The starting design is a 63-residue minibinder that rests mainly by its third helix against a restriction endonuclease domain-containing protein from Acaryochloris, possibly a single domain of it.

Target sequence: MPAYDFEQQFVIGTHHEQTLDAYFQQYFWIEPASRQEQRQGIDRWFQAPDGSWMSVEYKADMTAGRTGNAFIETISVDVRAVQGWAYASEADVLAYYVPPRNSVWLICFMEFRQYLAEWHQRYPLRQIPNQGYCTEGLLVPLVLFGNIAFEVCRIGEWSH

Starting design: MDILEQFRKGMKKLGIPKKDIDGFLESLEEIRKEDPGIPREILFLYFVVFVKYMAEKAAREAQ

Along that helix, the binder's Ile42, Leu45, Tyr46 and Val49 cover a largely hydrophobic target surface that includes Phe24, Tyr27, Phe28 and Met54, while its Lys52 forms a salt bridge with the target's Asp92. The preceding loop leans on the target's Tyr27, and the first helix reaches its Phe150. All structures and binding outcomes here are computed, and none has been tested by experiment. Each variant adds one substitution to the incumbent, the best design so far.

The first variant changes leucine 45 to arginine in the third helix, where the leucine sits among the target's Phe24, Phe28, Met54, Val93 and Leu106. Predicted binding is far weaker, and the starting design stays. The variant cannot be placed reliably, probably because a long, charged side chain is costly to bury among nonpolar groups.

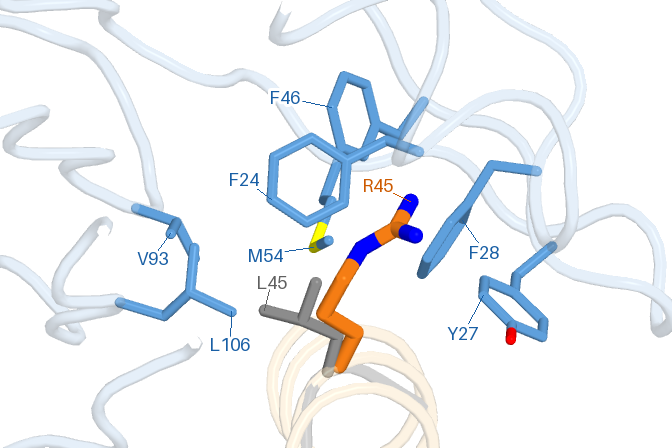
Leucine 45 to arginine, laid onto the earlier pose near the target's Phe28, Met54 and Leu106, with the old side chain gray, the new one orange and target residues blue. Here and below, any dashes link polar atoms that lie close in one sampled model; the text counts only contacts that most of the models share.

Near the start of the same helix, glutamate 41 to proline replaces a residue that hydrogen-bonds to the target's Tyr23 and lies against Leu106, Phe150 and Val152. Predicted binding becomes far stronger, and this variant is the new incumbent. The proline meets the target's Glu151, Val152 and Cys153; the binder's Phe44 moves from Phe150 to Glu151, and its Ile3 leaves Phe150. Proline suits a helix's first turn, and it plausibly helps further by removing a charge from nonpolar surroundings.

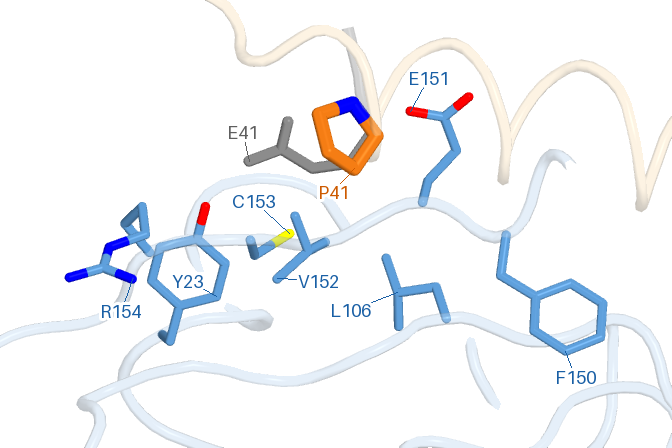
Glutamate 41 to proline, with the target's Tyr23, Leu106 and Phe150 through Cys153.

In the second helix, isoleucine 31 to phenylalanine enlarges a side chain touching the target's Pro49. The result is weaker predicted binding, so isoleucine stays. The ring touches the same proline, and the contacts leave the loss unexplained.

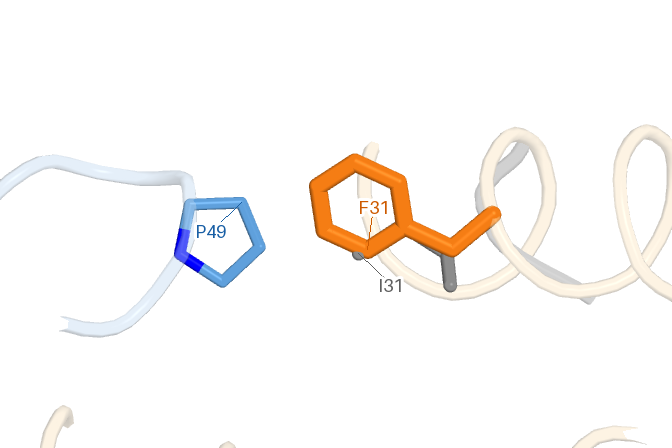
Isoleucine 31 to phenylalanine, beside the target's Pro49.

Valine 48 to leucine lengthens a third-helix residue that only grazes the target's Val93. Predicted binding is about the same, and the incumbent stands. The leucine brushes the target's Cys108 instead. Elsewhere, the binder's Pro41 and Phe44 shift toward Phe150 and its Tyr46 gains Tyr27, apparently an even trade.

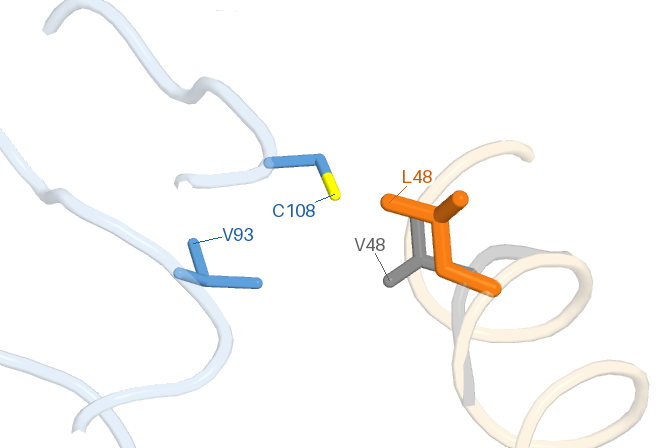
Valine 48 to leucine, with the target's Val93 and Cys108.

Isoleucine 42 to valine trims a third-helix side chain nestled against the target's Phe24, Tyr27 and Phe28. This weakens predicted binding and is dropped. Valine keeps Tyr27 and Phe28 but falls short of Phe24, suggesting that isoleucine's extra carbon helps fill the aromatic cluster in this pose.

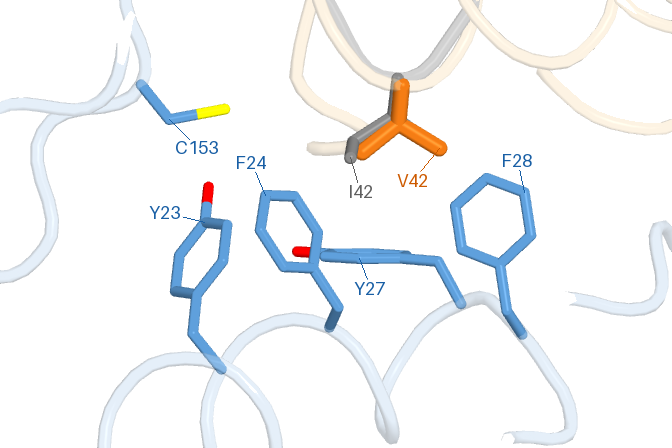
Isoleucine 42 to valine, among the target's Phe24, Tyr27 and Phe28.

In the loop before the third helix, isoleucine 38 to lysine alters a residue resting on the target's Tyr27. Far weaker predicted binding follows, and the incumbent holds. No dependable binding arrangement emerges. Lysine may cover the ring poorly, or it may unsettle the loop that positions the helix.

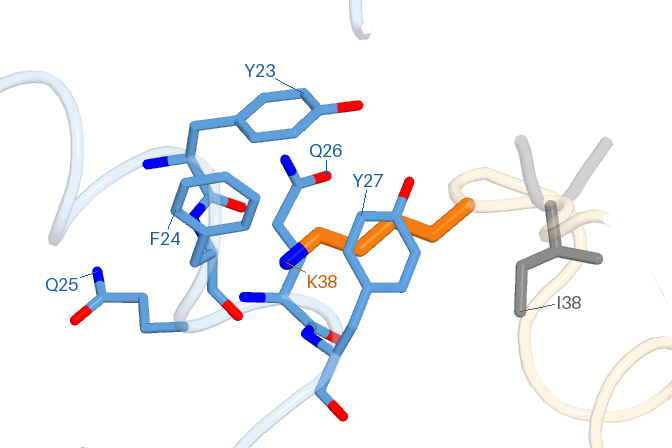
Isoleucine 38 to lysine, laid onto the earlier pose near the target's Phe24 and Tyr27.

Proline 41 to serine revisits the position now touching the target's Glu151, Val152 and Cys153. Binding is predicted to be weaker, so proline is retained. Serine keeps only Glu151, although the binder's Phe44 gains Phe150 and its Tyr46 gains Tyr27. Being small and uncharged is apparently not enough here; proline's rigid, nonpolar ring probably matters too.

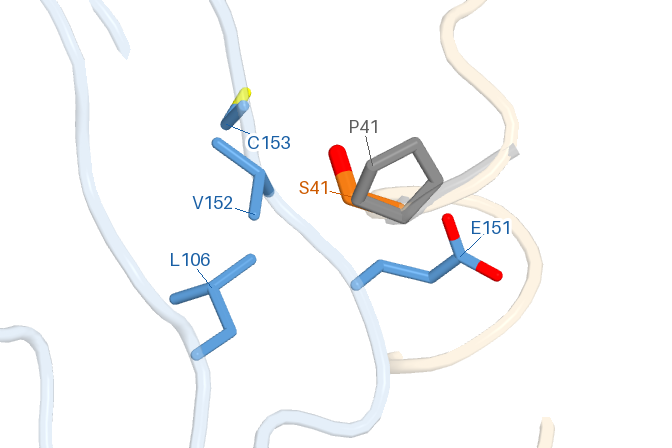
Proline 41 to serine, with the target's Glu151, Val152 and Cys153.

Phenylalanine 44 to arginine puts a positive charge where a third-helix ring lies against the target's Glu151. Predicted binding hardly moves, and phenylalanine stays. The arginine forms a salt bridge with Glu151 and touches Phe150, while the binder's Tyr46 picks up Tyr27. The ion pair may only repay the cost of shedding water and losing the ring.

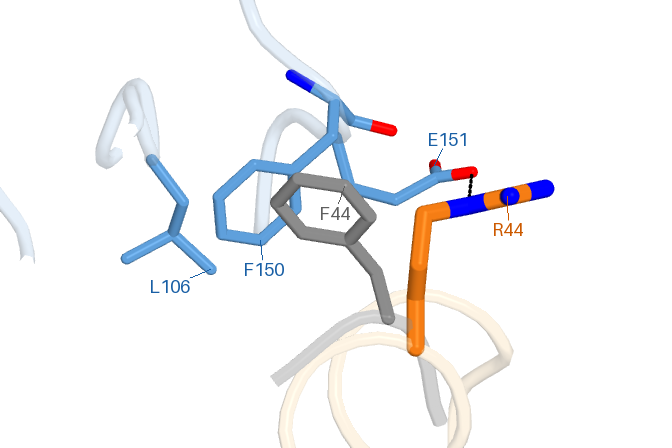
Phenylalanine 44 to arginine, near the target's Phe150 and Glu151.

Leucine 45 to alanine shrinks the side chain that, in the incumbent, contacts the target's Phe28, Met54, Val93 and Leu106. Predicted binding is stronger, and the variant takes over as incumbent, carrying Pro41 with it. Alanine keeps Phe28 and Met54, and the binder shifts on the target. In its first helix, Lys13 now reaches the target's Gln114 and Tyr115, and Leu14 reaches Met110. In exchange, its Ile38 loses Tyr27, Pro41 loses Cys153 and Ile42 loses Phe24. A small nonpolar residue seems to let the binder settle and engage another helix, without the buried charge that arginine would bring.

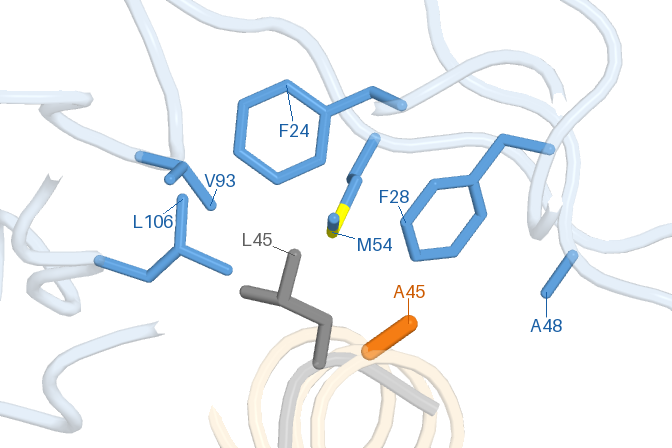
Leucine 45 to alanine, with the target's Phe28, Met54, Val93 and Leu106.

Farther along the third helix, valine 51 to phenylalanine enlarges a residue that meets the target's Met110 in the new pose. Predicted binding weakens, and valine is kept. The ring contacts Cys108 and Glu111 instead, perhaps because it is too bulky for the space beside the methionine.

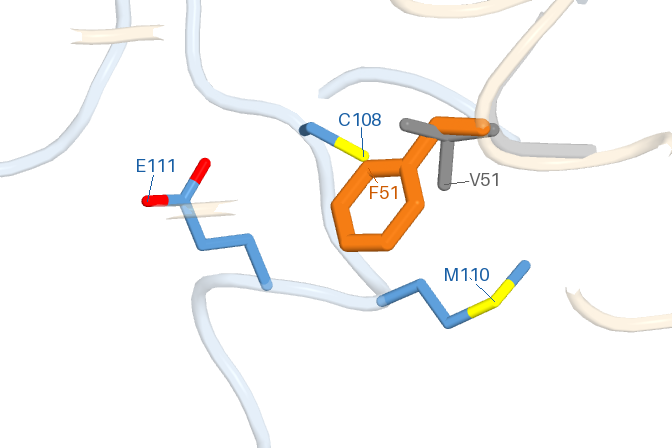
Valine 51 to phenylalanine, with the target's Cys108, Met110 and Glu111.

At the start of that helix, arginine 40 to phenylalanine replaces a side chain that skims the target's Phe150 and Glu151. There is no real change in predicted binding, and the incumbent remains. The ring does settle against Leu106, Phe150 and Val152, so added hydrophobic contact need not bring a gain.

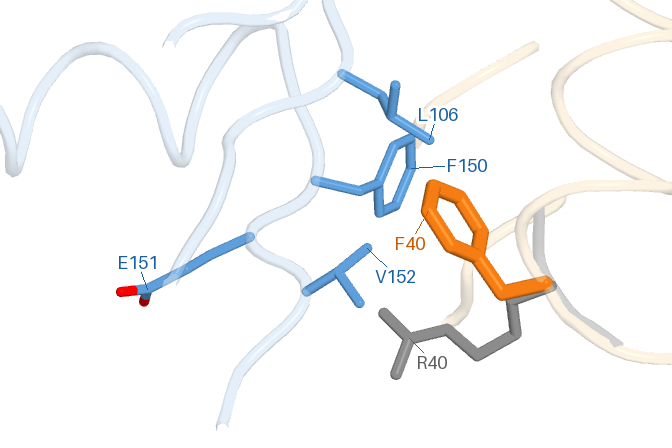
Arginine 40 to phenylalanine, near the target's Leu106, Phe150 and Val152.

Lysine 13 to arginine keeps the charge of a first-helix residue lying along the target's Gln114 and Tyr115. Predicted binding stays level, so lysine remains. Arginine preserves those contacts and adds a salt bridge with Glu118, which may be too exposed to water to contribute much.

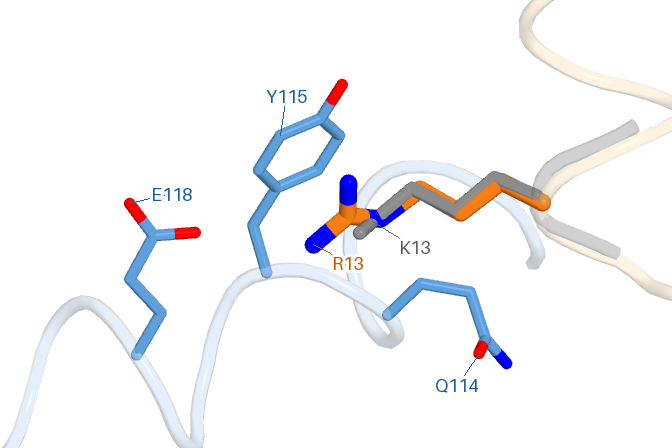
Lysine 13 to arginine, with the target's Gln114, Tyr115 and Glu118.

Also in the first helix, glutamine 6 to glutamate alters a residue hydrogen-bonded to the backbone of the target's Gly146. The incumbent stays, as predicted binding is essentially unchanged. Glutamate loses the bond and only brushes Asn147, which suggests that the bond is dispensable.

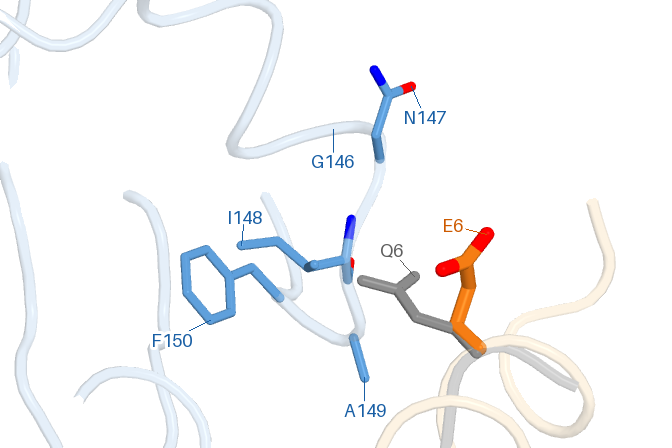
Glutamine 6 to glutamate, near the target's Gly146 and Asn147.

Late in the third helix, alanine 55 to methionine extends a side chain touching the target's Met110. The two designs are comparable in predicted binding, and alanine is kept. The longer chain finds no partner beyond Met110.

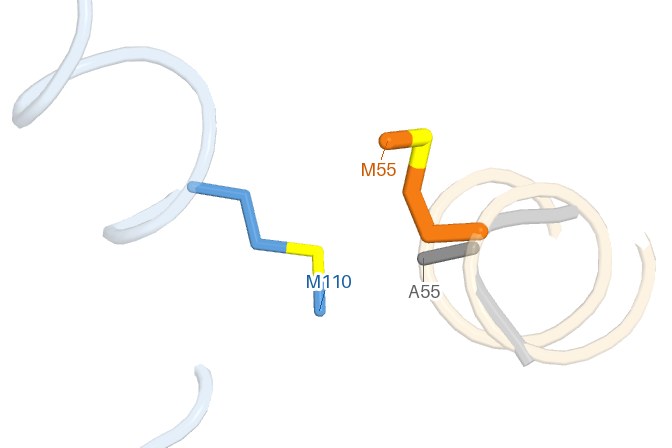
Alanine 55 to methionine, beside the target's Met110.

Alanine 55 to leucine tries a branched side chain at the same contact with the target's Met110. Predicted binding is neither stronger nor weaker, leaving the incumbent in place. Leucine also touches only Met110, so extra bulk here probably points mostly into solvent.

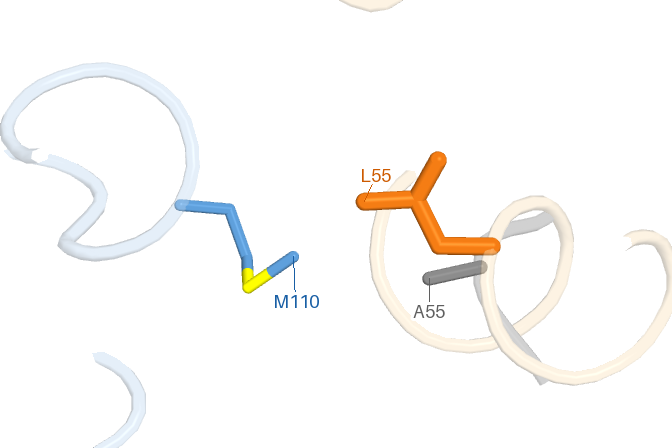
Alanine 55 to leucine, beside the target's Met110.

Phenylalanine 47 to methionine swaps a third-helix ring resting on the target's Cys108 for a flexible chain. This makes little difference to predicted binding and is not carried forward. Methionine contacts Phe150 instead, apparently exchanging one nonpolar contact for another of similar worth.

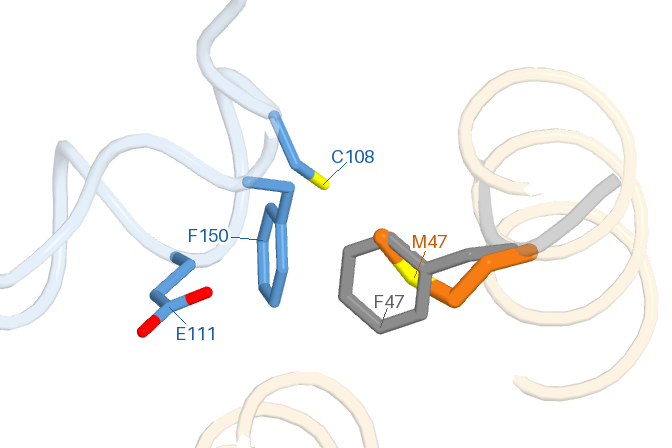
Phenylalanine 47 to methionine, with the target's Cys108 and Phe150.

Arginine 40 to asparagine places a short, neutral side chain where the arginine lightly touches the target's Phe150 and Glu151. Predicted binding holds steady, and arginine stays. Asparagine lies against Phe150, and the positive charge does not seem to be missed.

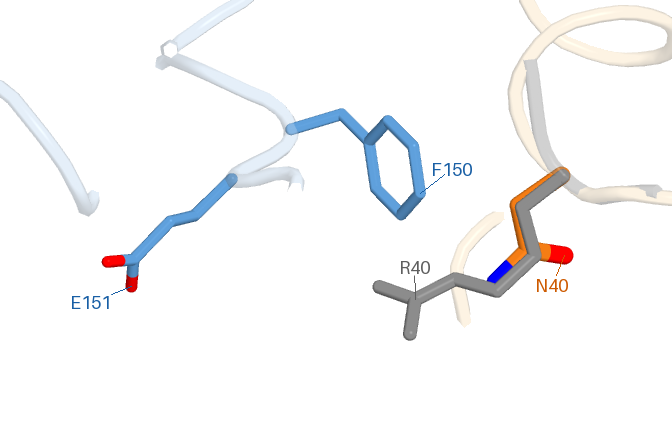
Arginine 40 to asparagine, with the target's Phe150 and Glu151.

Arginine 40 to histidine brings a polar ring to that same loose contact with the target's Phe150 and Glu151. Predicted binding is much as before, and the incumbent is retained. Histidine makes no lasting contact with the target. With such different residues all faring alike, this position probably contributes little.

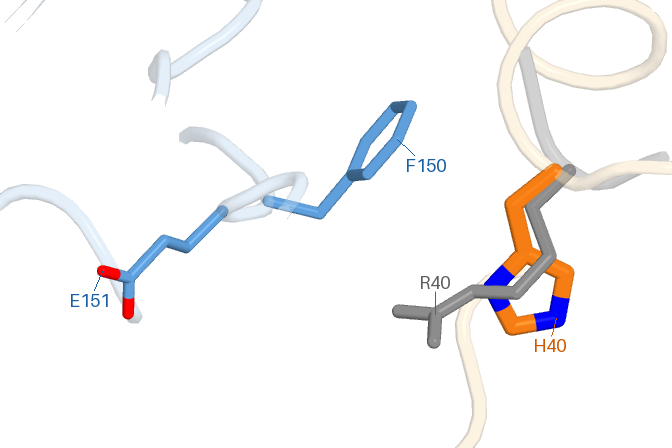
Arginine 40 to histidine, near the target's Phe150 and Glu151.

The best design overall combines glutamate 41 to proline with leucine 45 to alanine. Its predicted binding is far stronger than the starting design's, and its interface is modelled with confidence.

Final design: MDILEQFRKGMKKLGIPKKDIDGFLESLEEIRKEDPGIPRPILFAYFVVFVKYMAEKAAREAQ

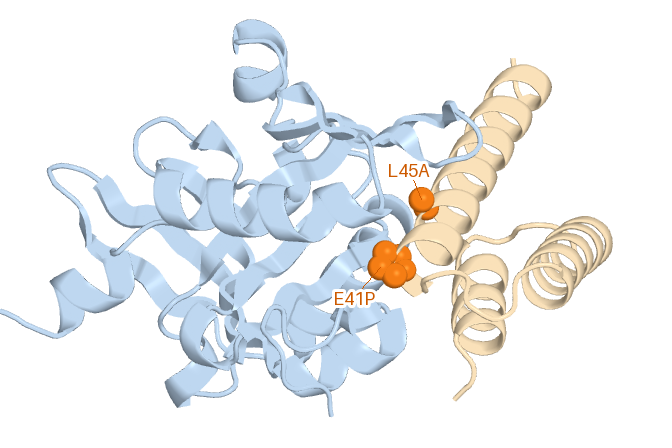
The whole final complex, with the target pale blue, the binder pale orange and the side chains that differ from the start as orange spheres.

For this target, the predictions favor a largely nonpolar helix laid across its hydrophobic face, supported by a second helix. In the final model, the binder's Pro41 and Ile42 cover the target's Tyr27, Ala45 meets Phe28 and Met54, and Phe44 and Val48 lie over Val93, with Phe44 also reaching Leu106, Ile107 and Phe150. The binder's Leu14, Val51 and Ala55 gather around the target's Met110, its Lys13 meets Gln114 and Tyr115, and its Lys52 pairs with Asp92, though that salt bridge is never varied.

The clearest preferences are for proline at binder position 41, a small nonpolar residue at 45 and valine over phenylalanine at 51. Isoleucine is favored at 31, 38 and 42, although those comparisons precede the shift in pose. The predictions argue against charge at 38, 41 and 45, serine at 41, a shorter chain at 42 and aromatic bulk at 31 and 51. Positions 6, 13, 40, 47 and 55 tolerate the substitutions tried, as do 44 and 48 in the earlier pose. Extra salt bridges and extra bulk at the edges bring no predicted gain, so the fit of the central helix deserves attention first.